# Nanobody variants against a TetR family transcriptional regulator

The target is a bacterial TetR family transcriptional regulator: MGETRAAASAASKPARARNRRGEGGRLREDIIAAAVELLDETGDERAITLRSVARRVGIAAPSIYPHFPDQPAIMLAVVRREFAELERMLLSAVERAGDDPRERLFAICDTYLAFAQSHPERYRTMFGGLWMPNLGDSSLTETDLSTLGSETMGVLVDALGACVAAGQAASTDPFADAVALWLGLHGLAHQRAVTRAFPWPDDIADRVITALAHLNDA

The starting binder is a nanobody, numbered sequentially along its chain: QVQLQESGGGLVQAGGSLRLSCTTSGFIFSNYDYSWFRQAPGEEREFVGAITAARGNTYYADSVKGRFTISRDNAKNTFYLQMNSLKTEDTAVYYCAAFLYNMADMQVTQYWGQGTQVTVSS

In silico complex, binder last:
Amino acid sequence: MGETRAAASAASKPARARNRRGEGGRLREDIIAAAVELLDETGDERAITLRSVARRVGIAAPSIYPHFPDQPAIMLAVVRREFAELERMLLSAVERAGDDPRERLFAICDTYLAFAQSHPERYRTMFGGLWMPNLGDSSLTETDLSTLGSETMGVLVDALGACVAAGQAASTDPFADAVALWLGLHGLAHQRAVTRAFPWPDDIADRVITALAHLNDA
Amino acid sequence: QVQLQESGGGLVQAGGSLRLSCTTSGFIFSNYDYSWFRQAPGEEREFVGAITAARGNTYYADSVKGRFTISRDNAKNTFYLQMNSLKTEDTAVYYCAAFLYNMADMQVTQYWGQGTQVTVSS
């Protein structure tokens, strides 16, 4: 690649020629994608460093700083992308389930559990908190951290609320019951991953969902 | 500092209407789910209704469905409870609340107002 070379100086070296799409946005997304690939390969968020990500993308490590000031900023973007992907999967499951709020709720919960089973390293990173820095030790703010997964949770809240509106659930507080249902799903997802030989009841997920959503008999 | 402040309570005749407001400050209004609860003397706090952040959907307890309406005004950092066709059993202290879910930390942040009295006379 024999492109024009600028003298090495703090402000003067241009990126290689931009393609027809926004190069800054593309590089940022390439950095996030490389971090996700590293997470999938290693199973360890500590393997995600500015150096390792830069190597995977094929850029010099300092080229990351305009996009991500530190490693926790990369991890935040990875986790946000994974929650956005989970939200999309849940919404797609709702669309495929048809118009019955009960069936939509089961589709969401089943998709959640399937995601945890299919992507255990991503799931652990999203819900384990081990990547999170102490506030003040990084570029991240409390606001950055406090909203993680709120849109994804909103899919579950809306689905339970729709069951209540349809007379299919006896919940008197659908916000609190959606949180309880999520914690039940999380506990099941976690416990299945660590207890491989346990003979789970065939209907354990249905039992958790029905009880915690307060679903009426079909 | 985070603050939720209810207003608009008072005395009203049965069959009448009131509108409660909950003005918020100290956090990003559009990030939160908002809810109204009420508590009559000697009773447990009871869910009245809610409006969600993500899609703006509203949900109501059976006891108020069709009579109460929740709405919000993002520009004013305020959400509302419009109460119509009031009954004496609606007499209670009404509380507004804000909820934020953090799935990564497994935490639910909640903030509560101080409450406003609604008294419905026959």
């Amino acid at each position: 690649m024999g492109e024009t070379r600028a003298a090495a100086s703090a402000a003067s070296k241009p990126a290689r020629a931009r393609n027809r799409r926004g190069e800054g946005g593309r590089l940022r997304e390439d950095i996030i994608a490389a971090a996700v690939e590293l997470l999938d390969e290693t199973g360890d968020e500590r393997a995600i460093t500015l150096r390792s990500v830069a190597r995977r993308v094929g850029i010099a490590a300092p080229s990351i700083y305009p996009h991500f000031p530190d490693q926790p900023a990369i991890m935040l973007a990875v986790v946000r992308r994974e929650f956005a992907e989970l939200e999309r999967m849940l919404l797609s499951a709702v669309e495929r389930a048809g118009d019955d709020p009960r069936e939509r709720l089961f589709a969401i919960c089943d998709t959640y559990l399937a995601f945890a089973q299919s992507h255990p390293e991503r799931y652990r990173t999203m819900f384990g908190g081990l990547w999170m820095p102490n506030l003040g030790d990084s570029s991240l703010t409390e606001t950055d951290l406090s909203t993680l997964g709120s849109e994804t949770m909103g899919v579950l809240v809306d689905a339970l609320g729709a069951c209540v509106a349809a007379g299919q659930a006896a919940s008197t507080d659908p916000f609190a019951d959606a949180v309880a249902l999520w914690l039940g799903l999380h506990g099941l997802a976690h416990q299945r991953a660590v207890t491989r030989a346990f003979p789970w009841p065939d209907d354990i997920a249905d039992r958790v969902i029905t009880a915690l959503a307060h679903l009426n008999d079909a | 500092q985070v603050q939720l402040q209810e207003s608009g309570g008072g005395l009203v005749q049965a069959g009448g209407s009131l509108r409660l407001s909950c003005t918020t400050s100290g956090f990003i209004f559009s990030n939160y789910d908002y809810s109204w609860f009420r508590q009559a003397p000697g009773e447990e706090r009871e869910f009245v209704g809610a409006i969600t952040a993500a899609r703006g959907n509203t949900y109501y307890a059976d006891s108020v469905k069709g009579r109460f309406t929740i709405s919000r005004d993002n520009a004013k950092n305020t959400f509302y409870l419009q109460m119509n066709s009031l009954k004496t059993e609606d007499t209670a202290v009404y509380y507004c609340a804000a909820f934020l879910y953090n799935m990564a930390d497994m935490q639910v942040t909640q903030y509560w107002g101080q409450g406003t009295q609604v008294t419905v006379s026959s």

None of these binders has been made or tested, so every structure and binding outcome is a computed prediction.

## 1. Phe99 to Met

Phe99 to Met, in the binder's CDR3: a better binder than the starting design, by prediction. Both side chains rest against Phe175 on a target helix, so the contacts alone do not explain the gain. Flexible methionine may fit against that ring more easily than a second rigid ring does. This variant becomes the baseline, the design on which further mutations are made.

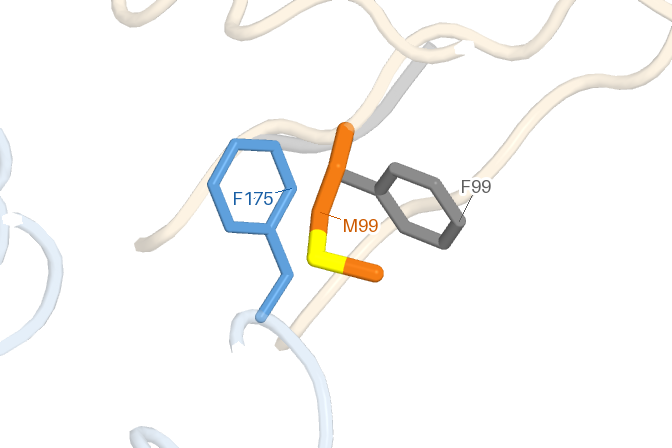
Phe99 to Met beside target Phe175, with the old side chain gray, the new one orange and the target blue. The close-ups each come from a single predicted structure, whose polar contacts are dashed; the text counts only contacts that most of the models share.

## 2. Arg55 to Gly and Asn102 to Ser

Here the binder carries Arg55 to Gly in CDR2 and Asn102 to Ser in CDR3, and it is predicted to bind far worse than the baseline. In the baseline, Arg55 forms salt bridges with target Glu87 and Asp158, while Asn102 hydrogen-bonds to the backbone of target Leu145 and touches Ser146. The variant cannot be placed reliably on the target. Glycine cannot form a salt bridge and serine may be too short for the backbone bond, but either mutation or both could be responsible. Neither is kept.

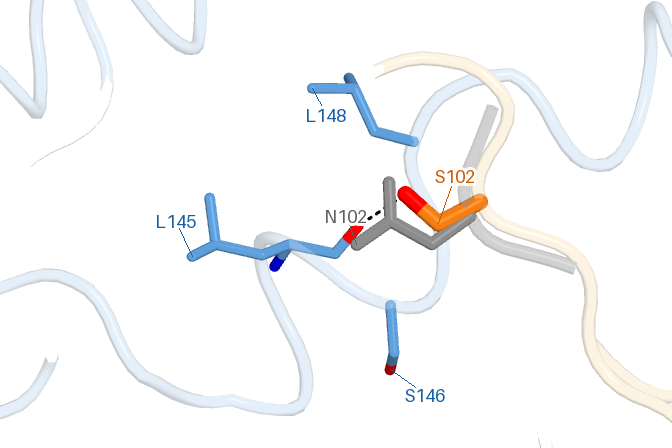
Asn102 to Ser, with target Leu145, Ser146 and Leu148.

## 3. Tyr59 to Gln

When you put Tyr59 to Gln into the binder's CDR2, predicted affinity falls sharply. Tyrosine lies against target Asp158 and Gly161, hydrogen-bonding to both the side chain and the backbone of Asp158. With glutamine, no dependable bound structure emerges, so the cause is uncertain. Its long, flexible side chain may settle poorly on this helix. The baseline keeps Tyr59.

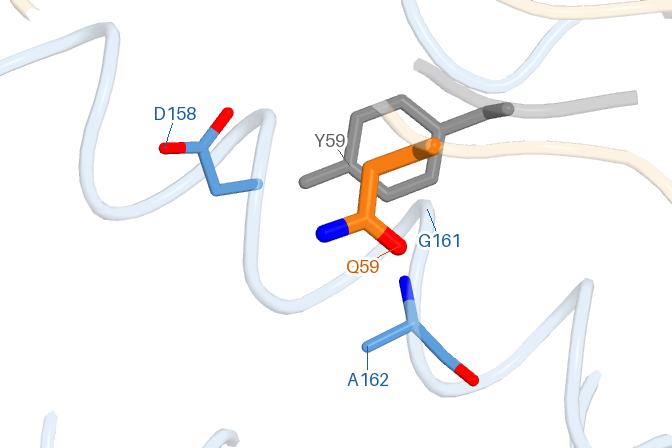
Tyr59 to Gln, with target Asp158, Gly161 and Ala162.

## 4. Tyr101 to Val

Taken alone, Tyr101 to Val in CDR3 is expected to give tighter binding than the baseline. Tyrosine contacts target Met153, Val157 and Val179, whereas valine keeps Met153 and meets Trp182. These helical residues form a hydrophobic surface, which plausibly suits a compact nonpolar side chain better than a large ring with a hydroxyl. Val101 joins Met99 in the baseline.

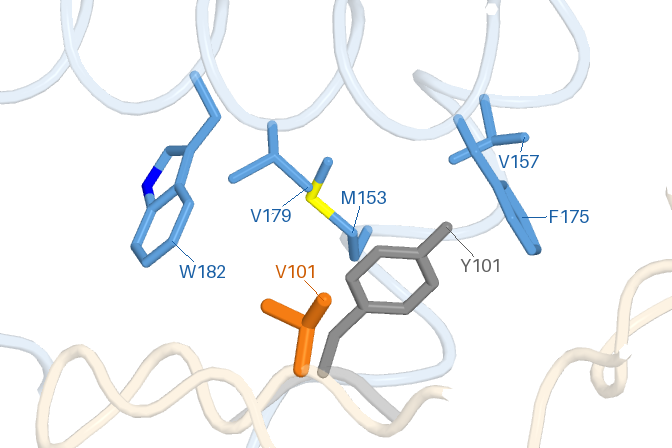
Tyr101 to Val among target Met153, Val157, Phe175, Val179 and Trp182.

## 5. Asn102 to Met

Asn102 to Met, in CDR3: a far worse binder in the prediction, with no trustworthy placement on the target. Methionine lacks the amide that asparagine uses to bond to the backbone of target Leu145, and it needs more room beside target Ser146. This single mutation shows that position 102 is sensitive in its own right, probably because of that hydrogen bond. Asn102 stays.

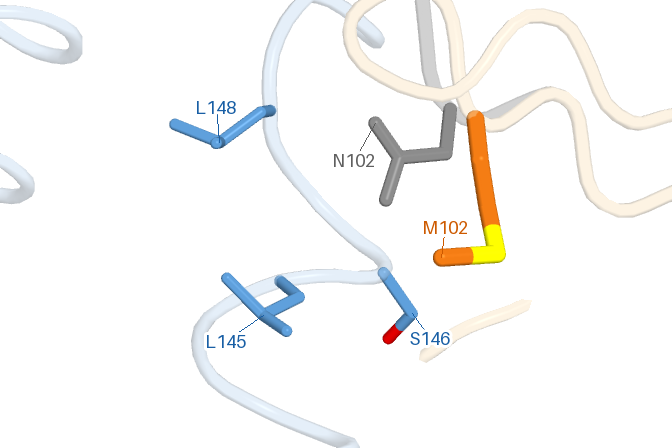
Asn102 to Met, with target Leu145, Ser146 and Leu148.

## 6. Tyr34 to Gly

This variant carries Tyr34 to Gly in CDR1 and roughly matches the baseline in modelled binding. Either residue only grazes target Phe175, which may be why removing a whole ring matters so little. Elsewhere, binder Phe47 gains a contact with target Thr172, without evident benefit. The baseline is unchanged.

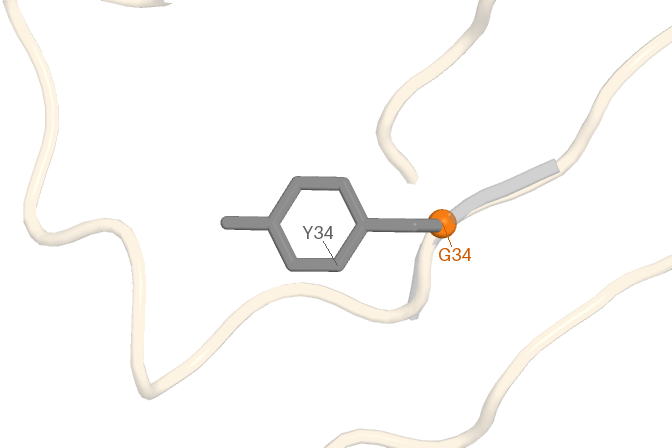
Tyr34 to Gly, with no target residue near enough to draw.

## 7. Asp33 to Val

With Asp33 to Val in the binder's CDR1, computed affinity falls. Both residues touch target Phe175, so the contacts do not account for the loss. Although valine seems a natural partner for an aromatic ring, the site may prefer aspartate's charge or be intolerant of branching next to the backbone. Asp33 is retained.

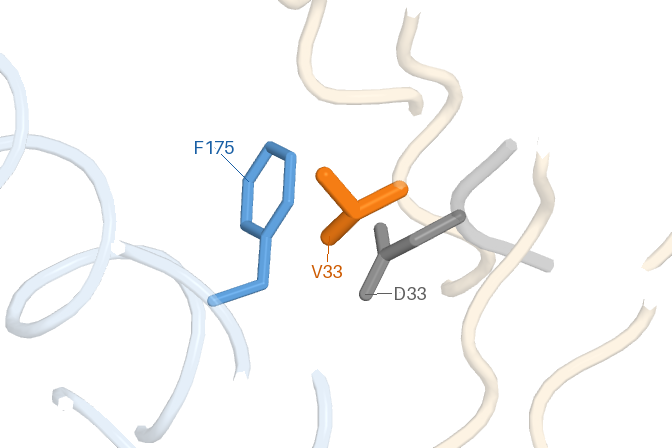
Asp33 to Val beside target Phe175.

## 8. Asp105 to Leu

On its own, Asp105 to Leu in CDR3 is predicted to tighten binding relative to the baseline. Both side chains lie against Met132 in a target loop, but leucine offers it a nonpolar surface, probably avoiding the cost of stripping water from a carboxylate.

Other contacts shift too. Binder Arg55 reaches target Val155, binder Asn102 trades its packing against target Ser146 for a hydrogen bond to that residue's backbone, and binder Leu100 loses touch with target Thr147. Leu105 enters the baseline.

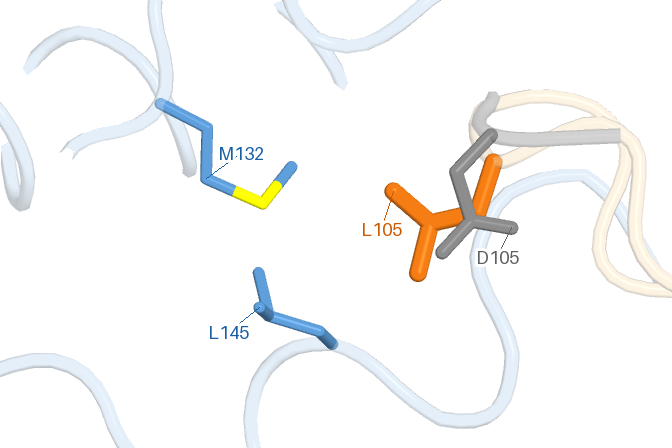
Asp105 to Leu, with target Met132 and Leu145.

## 9. Tyr59 to Asn

Tyr59 to Asn, in CDR2: essentially no change in predicted binding. Asparagine gives up the bonds to target Asp158, stays against Gly161 and hydrogen-bonds to the backbone of Ala162. Binder Arg55 also picks up target Leu91. The new contacts may offset the lost ones, so tyrosine's bonds appear replaceable. Glutamine, one carbon longer, fares far worse on an earlier baseline, which suggests that geometry matters more here than simply having an amide. The mutation is not adopted.

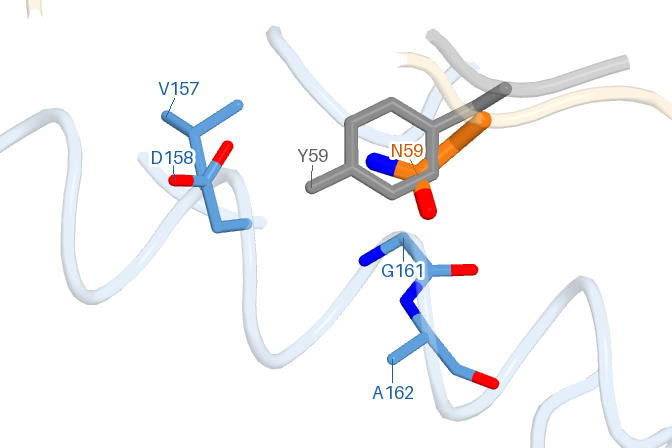
Tyr59 to Asn, with target Val157, Asp158, Gly161 and Ala162.

## 10. Asp33 to Thr

Here the binder carries Asp33 to Thr, and it underperforms the baseline in computed binding. Threonine still touches target Phe175, and binder Val101 now does too, so lost contact is not the explanation. Threonine is polar, but like valine it is uncharged and branched at the beta carbon. A hydroxyl apparently cannot stand in for what aspartate provides, and Asp33 remains.

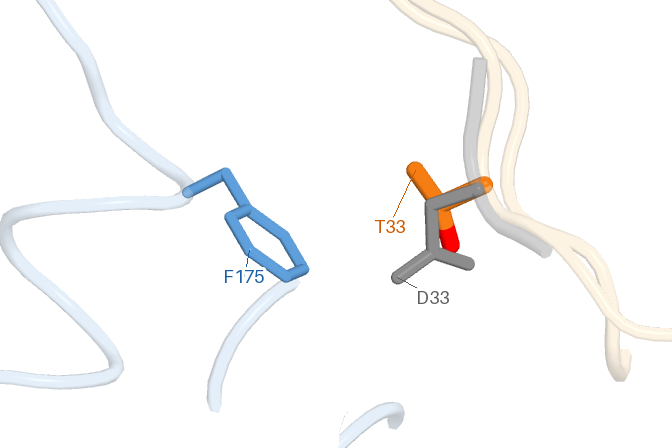
Asp33 to Thr beside target Phe175.

## 11. Asp33 to Ile

When you put Asp33 to Ile into the binder, modelled affinity drops steeply. Isoleucine keeps the contact with target Phe175 and adds Val157, a reminder that more contact need not mean a better design. Valine, threonine and isoleucine all remove the charge and add a beta branch, so these effects cannot be separated. Isoleucine's extra bulk may explain its larger penalty. The baseline stands.

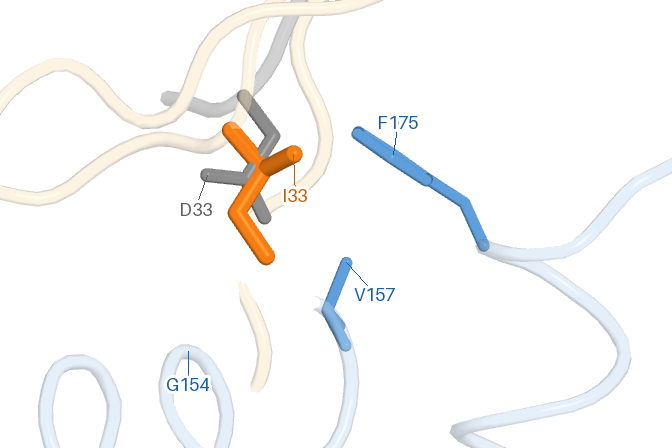
Asp33 to Ile, with target Gly154, Val157 and Phe175.

## 12. Ile51 to Val

Taken alone, the Ile51 to Val variant is expected to bind about as tightly as the baseline. This CDR2 position scarcely reaches target Phe175 with either side chain, and binder Arg55 merely swaps target Val155 for Leu91. A conservative change at the margin of the interface seems to matter little. Ile51 is kept.

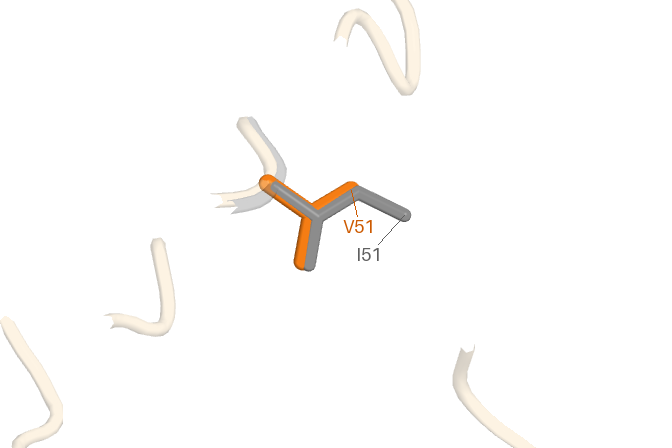
Ile51 to Val, with no target residue close enough to show.

## 13. Met103 to Asn

Met103 to Asn, in CDR3: a much poorer binder, as predicted by computation. Methionine sits in a pocket formed by target Phe83, Phe127, Gly149, Thr152, Met153 and Trp182. Asparagine preserves the backbone-to-backbone hydrogen bond with target Leu148 but no longer reaches Phe83 or Thr152. Binder Tyr59 also loses its packing against target Asp158. A short polar amide probably underfills this largely hydrophobic pocket and is costly to bury. Met103 stays.

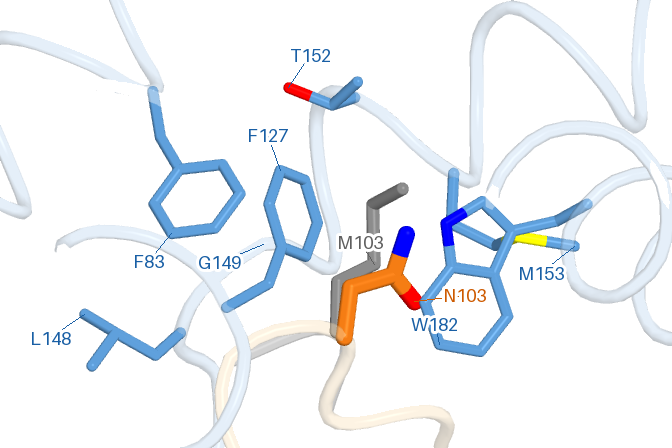
Met103 to Asn among target Phe83, Phe127, Leu148, Gly149, Thr152, Met153 and Trp182.

## 14. Val101 to Ala

This variant carries Val101 to Ala and is about level with the baseline in predicted binding. Alanine retains target Met153 but loses Trp182, while binder Leu100 regains target Thr147. Since alanine serves about as well as valine, the earlier gain at this position may owe more to removing tyrosine than to touching Trp182. The baseline keeps Val101.

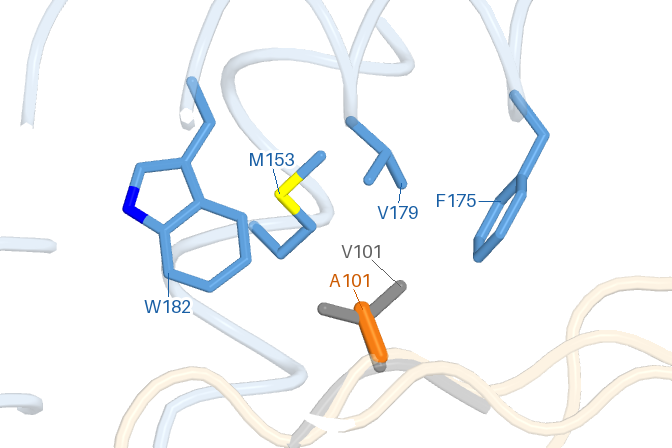
Val101 to Ala, with target Met153, Phe175, Val179 and Trp182.

## 15. Ala50 to Val and Tyr59 to Thr

When you put Ala50 to Val and Tyr59 to Thr into CDR2 together, predicted affinity rises. Ala50 touches target Phe175, whereas Val50 has no consistent partner on the target. Thr59 gives up tyrosine's bonds to target Asp158 and rests against Gly161 and Val164.

Around them, binder Thr52, Leu100 and Val101 gain contacts with target Val157, Thr147 and Phe175 respectively, while binder Arg55 leaves target Val155. The pair may let the binder seat itself better, but neither mutation can be credited alone. Both are kept.

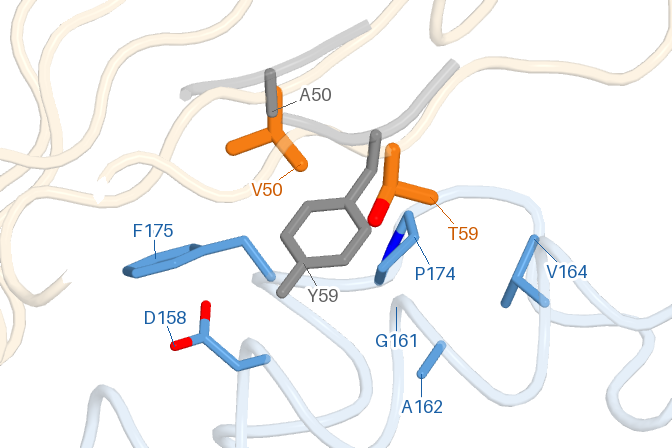
Ala50 to Val and Tyr59 to Thr, with target Asp158, Gly161, Ala162, Val164, Pro174 and Phe175.

## The final design and what the target favors

The best design combines Ala50 to Val, Tyr59 to Thr, Phe99 to Met, Tyr101 to Val and Asp105 to Leu. It is predicted to bind far better than the starting design, and its interface is modelled with confidence.

Final sequence: QVQLQESGGGLVQAGGSLRLSCTTSGFIFSNYDYSWFRQAPGEEREFVGVITAARGNTTYADSVKGRFTISRDNAKNTFYLQMNSLKTEDTAVYYCAAMLVNMALMQVTQYWGQGTQVTVSS

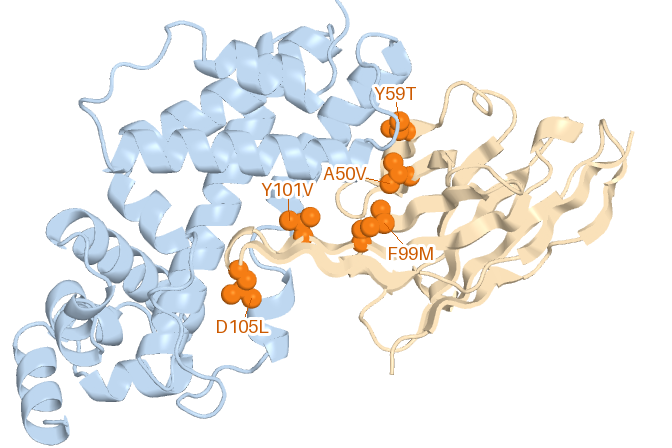
The final complex, with the target pale blue, the binder pale orange and the side chains that differ from the start as orange spheres.

The predictions favor a largely nonpolar CDR3. Met103 fills the pocket lined by target Phe83, Phe127 and Trp182, and Leu105 covers target Met132. Methionine is preferred to phenylalanine at binder position 99, against target Phe175, and a small nonpolar residue is preferred to tyrosine at 101, against target Met153.

Polar contacts flank this core. Binder Asn102 bonds to the target backbone at Leu145 and Ser146. Binder Thr52, Arg55 and Asn57 converge on target Asp158, although no variant isolates their contributions. At binder position 59, asparagine is tolerated and threonine is favored when paired with Val50. Binder positions 34 and 51 accept the smaller residues tried, without gain.

The predictions argue against replacing the binder's Asp33 with an uncharged beta-branched residue, placing glutamine at 59, exchanging the amide at 102 for a long hydrophobic chain, or burying a short polar side chain at 103.